# Fitting a nanobody to the surface of a bacterial cupin

How does a binder cover oily side chains when charged groups and exposed backbone lie right beside them? Burying nonpolar surface is usually favorable, but polar groups that lose their water need new partners. This site, made of loops and strands on a bacterial mannose-6-phosphate isomerase-like protein of the cupin superfamily, poses both problems at once.

Target sequence: MHHTSRLAAEFEAIDKYWSPRVIAAANGQYVKIAKVMGDFVWHSHAGEDEFFLVHRGTFVLRYRDGSRTVLKAGDFHVVPRGVEHFPSAPEETWILFVEPAQTKHAGDTETERTRSIEEQTAHLRRETSGIEG

Starting nanobody (VHH): QLQLVESGGGLVQAGGSMRLSCAASGTDRIIVMGWHRQAPGKQRELVARIVGEYTKYDDSVKGRFTISRDNTKNTVYLQMNSLKVEDTAVYYCAAVAFGSKITGGGFNYWGQGTQVTVSS

Predicted complex (target, then binder):
Amino acid sequence: MHHTSRLAAEFEAIDKYWSPRVIAAANGQYVKIAKVMGDFVWHSHAGEDEFFLVHRGTFVLRYRDGSRTVLKAGDFHVVPRGVEHFPSAPEETWILFVEPAQTKHAGDTETERTRSIEEQTAHLRRETSGIEG
Amino acid sequence: QLQLVESGGGLVQAGGSMRLSCAASGTDRIIVMGWHRQAPGKQRELVARIVGEYTKYDDSVKGRFTISRDNTKNTVYLQMNSLKVEDTAVYYCAAVAFGSKITGGGFNYWGQGTQVTVSS
């Protein structure tokens, strides 16, 4: 069974900022999307690299050494495991990111901004169409 | 839930200065704060906004107005210098909260507004 979807449609289902949505799974990785704006929190993932791709807007990743990366639509970047980073967006920004399925939203630090894997995947369970376990 | 209270408006001569304040209270975290204004007979328009460390200004106020934020008090300020008669308007504080529903209008919370009147 092959699953096909459109990024535009998947993004239109997002109705809250900083609320990740899982849209695909491959090789133990989740492909996730989010709409973001403003500041997140400093965090890191001890065991997981994160791939980021900007679909729309401007996404900024600050690092503890004072460096920063500014990503525009079509730009991508990998945050290596163990590296503390601070995500932010000066405008409404649509991102796609890929990380292992066990990765926590706010990294190894729980905050009120953390979303559970159950929350991120709830839409997949409701569809019942060929959910691959 | 977020409540916004503006202060600092009033009457000022052209060429003068005025500082508006907007205090935010409630349990929601704020990701965007900004100022809009509505002049008589015109649509409400963005004046300035601050998102983290990033600011954006309407072209008509660049170089004259400065938005700033006190991170410890959830308060945003608008310093207005070199005021002109055309700056006369009701000024509204606005905010977007973390986790709030995304709307087409961009801002979820609005203050009641404060009148700024610039006399010649």

All structures and binding outcomes here are computational estimates, and none has been measured. Residues are numbered sequentially along each chain, without an antibody numbering scheme. Each step mutates the current lead, the best design so far, and is compared with it.

## 1. What does V51Y do?

V51Y brings a large predicted loss. In the starting design, V51 of CDR2 rests against target M37 and P90, whereas the tyrosine variant has no reliable bound pose. A phenol ring is much larger than valine and probably does not fit between these nonpolar neighbors. The starting design remains the current lead.

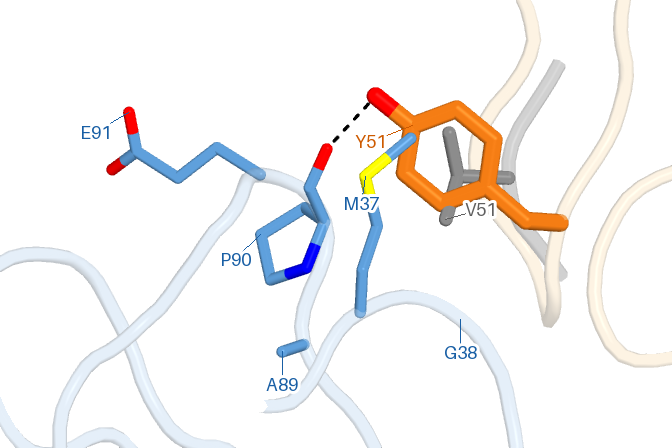
V51Y near target M37 and P90, with the old side chain in gray, the new one in orange and target residues in blue. The close-ups each come from a single predicted structure, whose polar contacts are dashed; some don't hold up in repeat predictions, and the text doesn't count them.

## 2. How does V51L compare?

Predicted affinity is lower with V51L, so valine stays. The loss is smaller than with tyrosine, but again the binder cannot be placed with confidence. Leucine is nonpolar, like target M37 and P90, so matching their chemistry seems insufficient. It branches farther from the backbone than valine does, which may give it an awkward shape here.

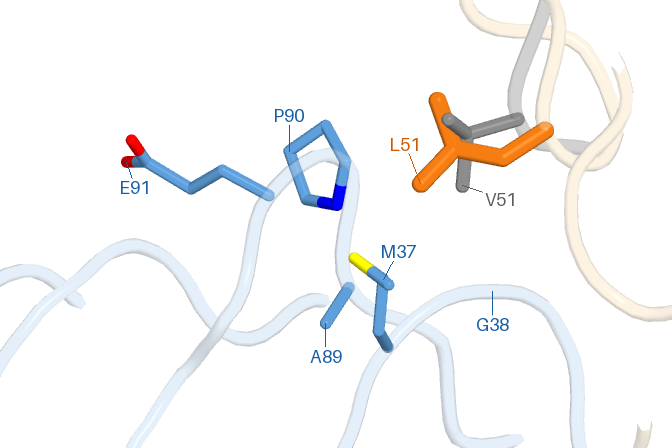
V51L beside target M37, G38 and P90.

## 3. What follows from I102V?

I102V gives a predicted gain and becomes the current lead. This CDR3 residue loses a carbon but keeps its backbone hydrogen bond to the backbone of target D15, and still nestles against D15, K16, Y17 and K35.

The new contacts appear next door: binder T103 forms hydrogen bonds with target Y17, and the backbone of binder G104 bonds to target E92. The smaller side chain may let the loop settle differently.

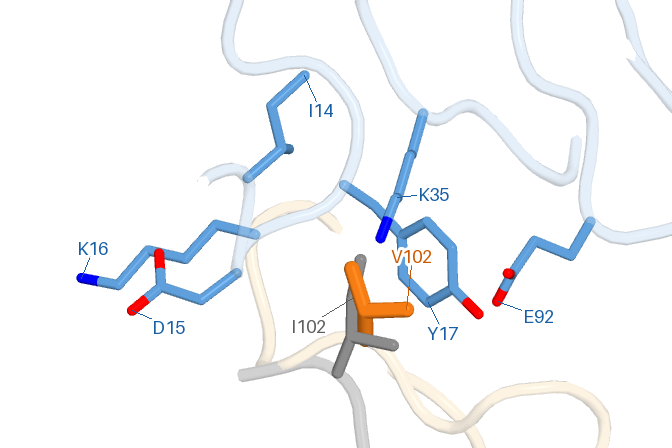
I102V among target D15, K16, Y17 and K35.

## 4. What happens with F98T?

F98T is computed to be strongly unfavorable and is dropped. The CDR3 phenylalanine lies against target W18, F40 and R113, while threonine only grazes R113. Threonine probably cannot replace a broad ring suited to both aromatic neighbors and arginine's flat, charged end.

The disturbance spreads. Binder I31 shifts from target Y17 toward G38, binder R29 loses its hydrogen bond to the backbone of target F40, and binder V51 leaves target M37.

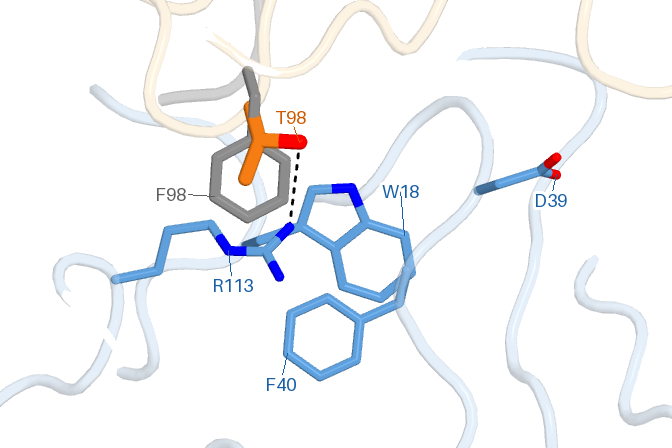
F98T with target W18, F40 and R113.

## 5. How does R29K + I31A + V102F + T103S fare?

This combination produces a large predicted loss, with no dependable pose, and is set aside. In the current lead, CDR1 residue R29 bonds to the backbone of target D39 and F40, and binder I31 touches target Y17 and M37. Binder V102 and T103 also meet Y17. Trimming some side chains around that tyrosine while enlarging another may spoil the fit, but no single mutation can be blamed.

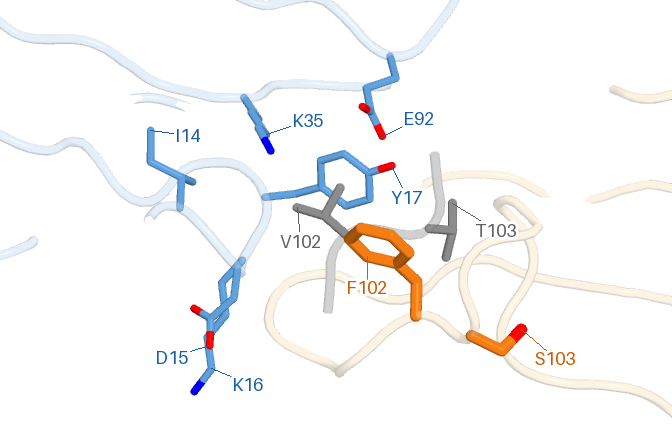
V102F + T103S laid onto the earlier design's pose, near target D15, Y17 and K35.

## 6. What is the effect of R49E + Y54D + S100W + V102K?

Predicted affinity is far lower, and the current lead stands. Before mutation, binder R49 sits near target E91, binder Y54 meets target R68 and P90, and binder S100 and V102 pair their backbones with those of target Y17 and D15. Afterward, no trustworthy pose emerges. Like charges could clash, with glutamate near target E91 and lysine near target K16 and K35, although the added bulk and the lost ring could also matter.

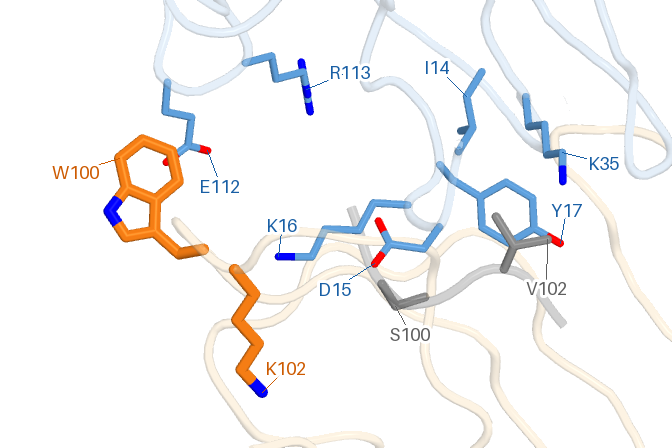
V102K + S100W overlaid on the earlier design's pose, with target K16, Y17, K35 and R113.

## 7. What does I31V change?

I31V leaves predicted affinity about the same and is not carried forward. The CDR1 isoleucine touches target Y17 and M37, whereas valine touches G38. Binder V51 loses target M37, and binder T103 loses its hydrogen bonds to target Y17, while the backbone of binder G105 gains one to target E92. These changes may offset one another, or the lost contacts may contribute little.

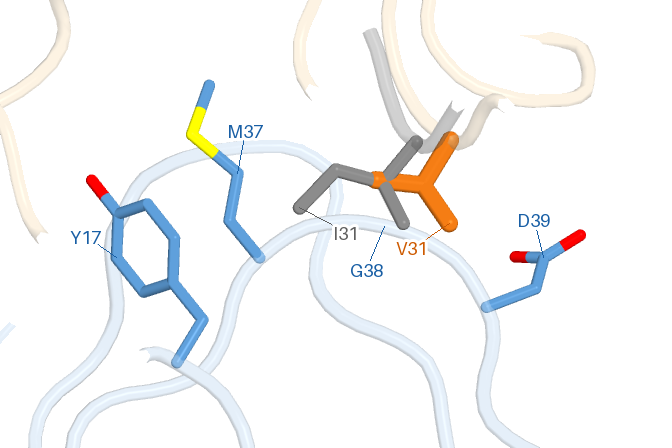
I31V beside target Y17, M37 and G38.

## 8. What does R49E do alone?

R49E causes a large predicted loss, so arginine stays. In the current lead, this CDR2 residue only brushes target M37, P90 and E91, yet the variant has no convincing bound arrangement. Such light contacts do not explain the size of the loss. Repulsion from target E91 is plausible, since charges act without touching. This mutation could be enough to account for step 6, though that does not clear its companions.

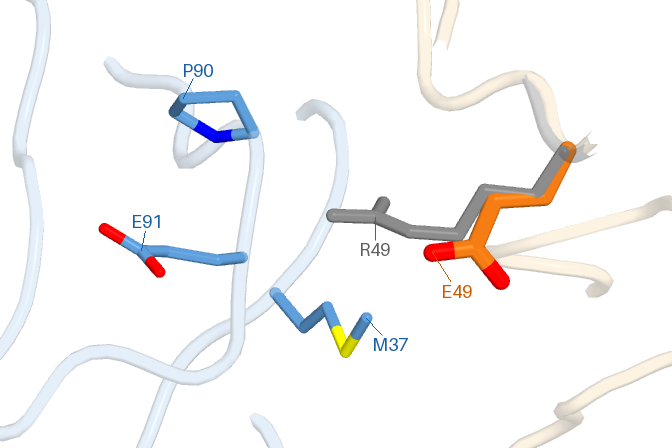
R49E placed on the earlier design's pose, near target M37, P90 and E91.

## 9. How does T103W fare?

T103W is computed to be highly unfavorable and is discarded. The CDR3 threonine makes hydrogen bonds to target Y17, while the tryptophan variant cannot be positioned reliably. Step 7 loses those bonds with little net effect, so the bulk of the indole ring, or its influence on loop shape, is the likelier cause.

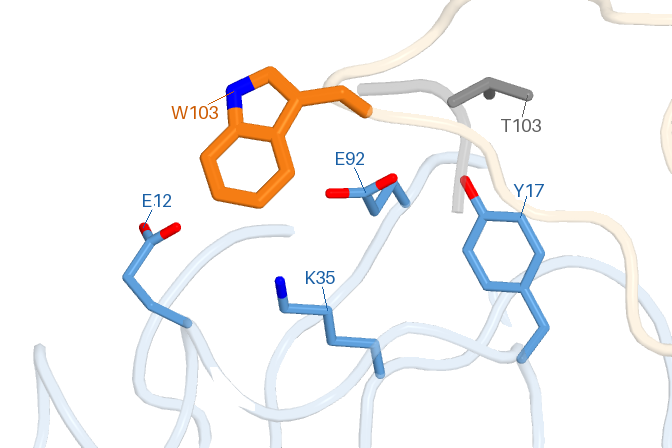
T103W laid onto the earlier design's pose, with target Y17, K35 and E92.

## 10. What comes of V32L + V51I + K101R + V102P?

The set is computed to be roughly neutral, and the current lead is kept. Binder L32 in CDR1 retains contact with target M37, and binder R101 skims target D15 and Y17 as lysine does. Binder I51 adds target G38 to M37 and P90. Isoleucine branches next to the backbone, like valine, which may explain why it is tolerated in this combination when leucine alone is not.

Binder P102 keeps the same neighbors but, lacking an amide hydrogen, loses the backbone bond to target D15. Binder T103 also loses its bonds to target Y17, while binder V96 gains contact with target M37. Individual gains and losses could be cancelling.

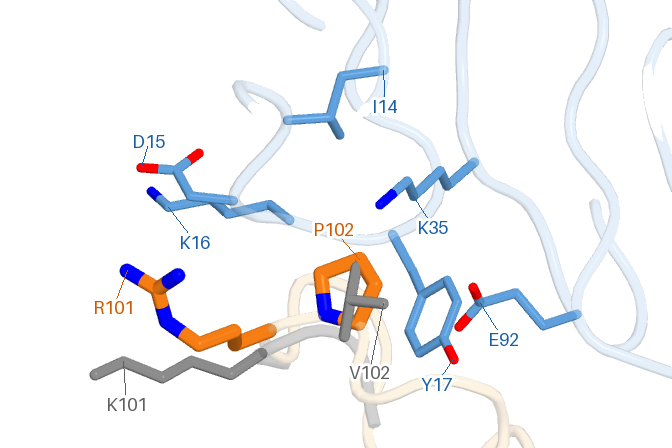
V102P + K101R near target D15, K16, Y17 and K35.

## 11. What happens with G104M?

Predicted affinity falls steeply with G104M, and glycine is retained. The backbone of this CDR3 glycine bonds to target E92, but with methionine the binder's placement becomes uncertain. Glycine takes little room and allows backbone angles that other residues resist, and either property may be needed here.

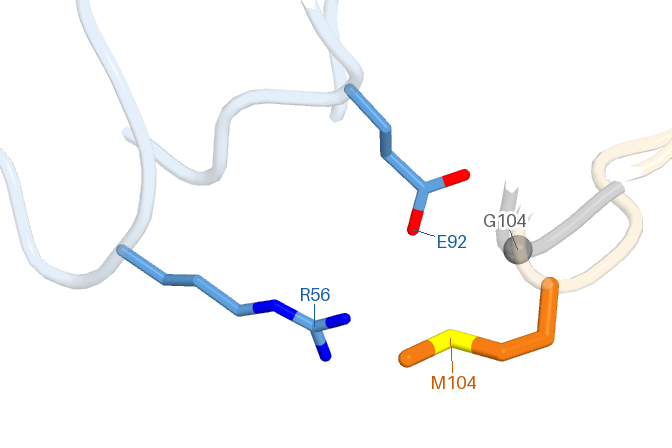
G104M with target R56 and E92.

## 12. How does I31A + V102W + T103W + G105D compare?

The result is a large predicted loss without a credible pose, so none of these is kept. In the current lead, binder I31, V102 and T103 all contact target Y17, and binder G105 lightly touches target E92. T103W is already very costly alone and may suffice. A second tryptophan could add crowding, and aspartate could repel target E92, but their effects are not separated.

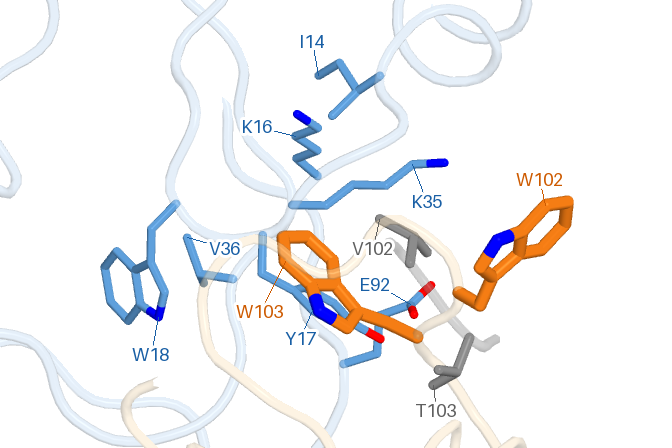
V102W + T103W overlaid on the earlier design's pose, near target Y17, W18 and K35.

## 13. What follows from R29H + E53D + V96Y + G104A?

Together these are computed to be very unfavorable, leaving the current lead in place. Each alters a contact: binder R29 with the backbone of target D39 and F40, binder E53 with target R62 and R68, binder V96 with target Y17, and binder G104 with target E92. Shortening E53 might strain its salt bridges, and enlarging V96 might crowd the target. With no reliable new pose, the cause stays unresolved.

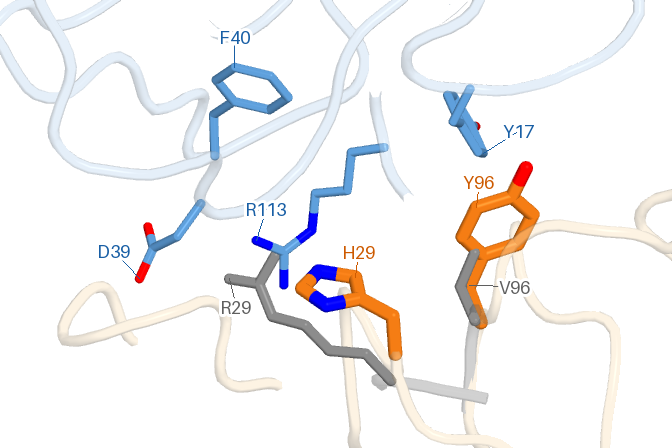
R29H + V96Y placed on the earlier design's pose, with target Y17, D39, F40 and R113.

## 14. What does Y54W do?

Predicted affinity is higher with Y54W, which joins I102V in the current lead. The CDR2 tyrosine makes a hydrogen bond to target R68 and leans on P90. Tryptophan gives up that bond but spreads across target V60, S88, A89 and P90. Covering more of this largely nonpolar patch appears to be worth more than the polar contact.

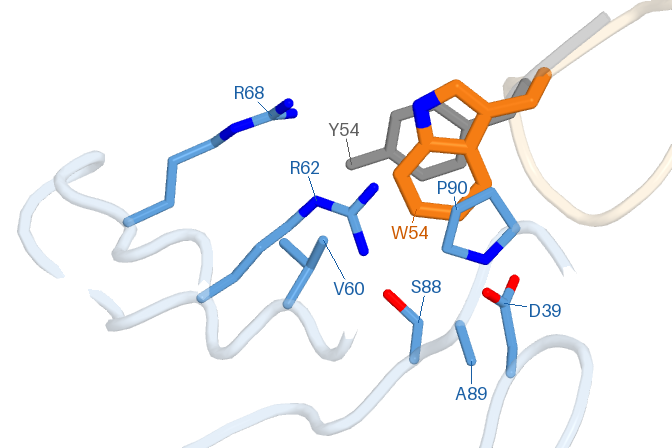
Y54W with target V60, R68, S88, A89 and P90.

## 15. What is the effect of V32N?

V32N makes no appreciable difference to predicted affinity, so valine remains. Either side chain at this CDR1 position sits against target M37. Tolerance of a polar amide here, and of leucine within step 10, suggests that the contact is undemanding, perhaps because it is partly open to water.

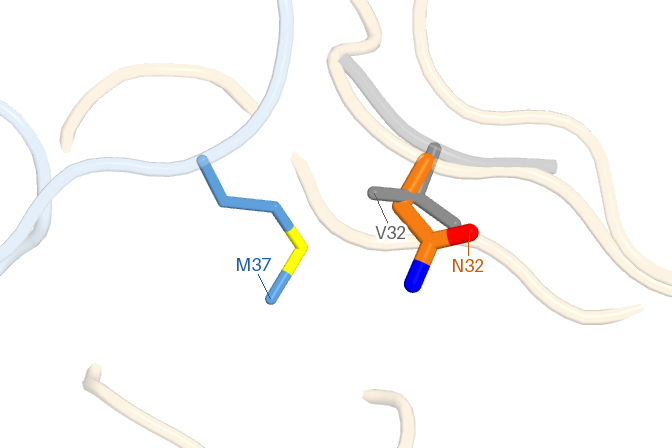
V32N beside target M37.

## 16. How does D28E + A97P + S100A + V102I fare?

This combination yields a predicted gain and becomes the current lead. Binder positions 28 in CDR1 and 97 in CDR3 make no persistent target contact before or after. Binder A100 keeps the backbone pairing with target Y17, and the restored I102 keeps the pairing with target D15 and the same neighbors. Binder G99 and T103 lose their hydrogen bonds to target Y17.

The contacts do not explain the gain. Proline might stiffen CDR3 in a useful shape, but no mutation is isolated here. Given step 3, the return to isoleucine cannot be assumed to help.

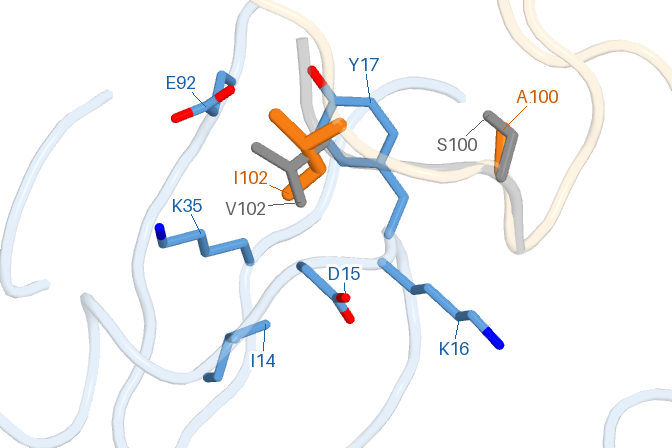
V102I + S100A among target D15, K16, Y17 and K35.

## What does this target want from a binder?

The design from step 16 is the best overall, with a confidently modelled interface and much higher predicted affinity than the start. Because position 102 returns to isoleucine, its net mutations are D28E + Y54W + A97P + S100A.

Final sequence: QLQLVESGGGLVQAGGSMRLSCAASGTERIIVMGWHRQAPGKQRELVARIVGEWTKYDDSVKGRFTISRDNTKNTVYLQMNSLKVEDTAVYYCAAVPFGAKITGGGFNYWGQGTQVTVSS

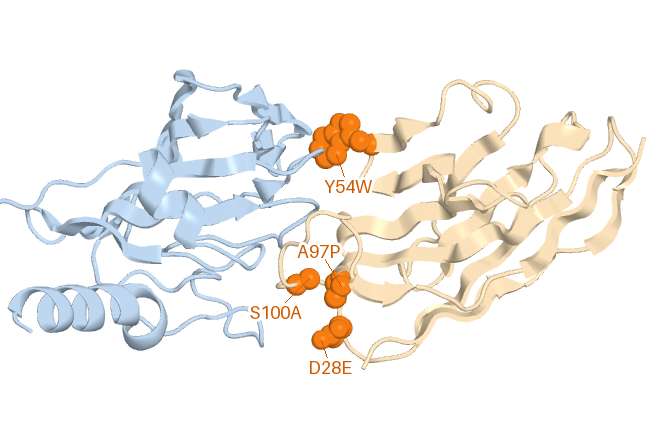
The whole final complex, with the target in pale blue, the binder in pale orange and side chains that differ from the start as orange spheres.

The predictions favor large aromatic side chains in specific places: binder F98 against target W18, F40 and R113, and binder W54 across target V60, S88, A89 and P90. Near target M37 and P90, they favor a compact residue branched next to the backbone at binder position 51. Binder I31, V32 and V96 complete the cover of target Y17 and M37, with some latitude at 31 and 32.

Along the target loop from D15 to Y17, the favored designs pair backbone with backbone through binder positions 100 and 102, with valine or isoleucine at 102. They also retain binder E53 opposite target R62 and R68, and binder R29 and R49 near the backbone of target D39 and P90, although E53 and R29 are never tested alone.

The predictions argue against shrinking binder F98 to threonine, placing a negative charge at 49, using leucine or tyrosine at 51, and adding bulk at 103 or 104. Aromatic residues and lysine at 102 are also suspect, but appear only alongside other mutations.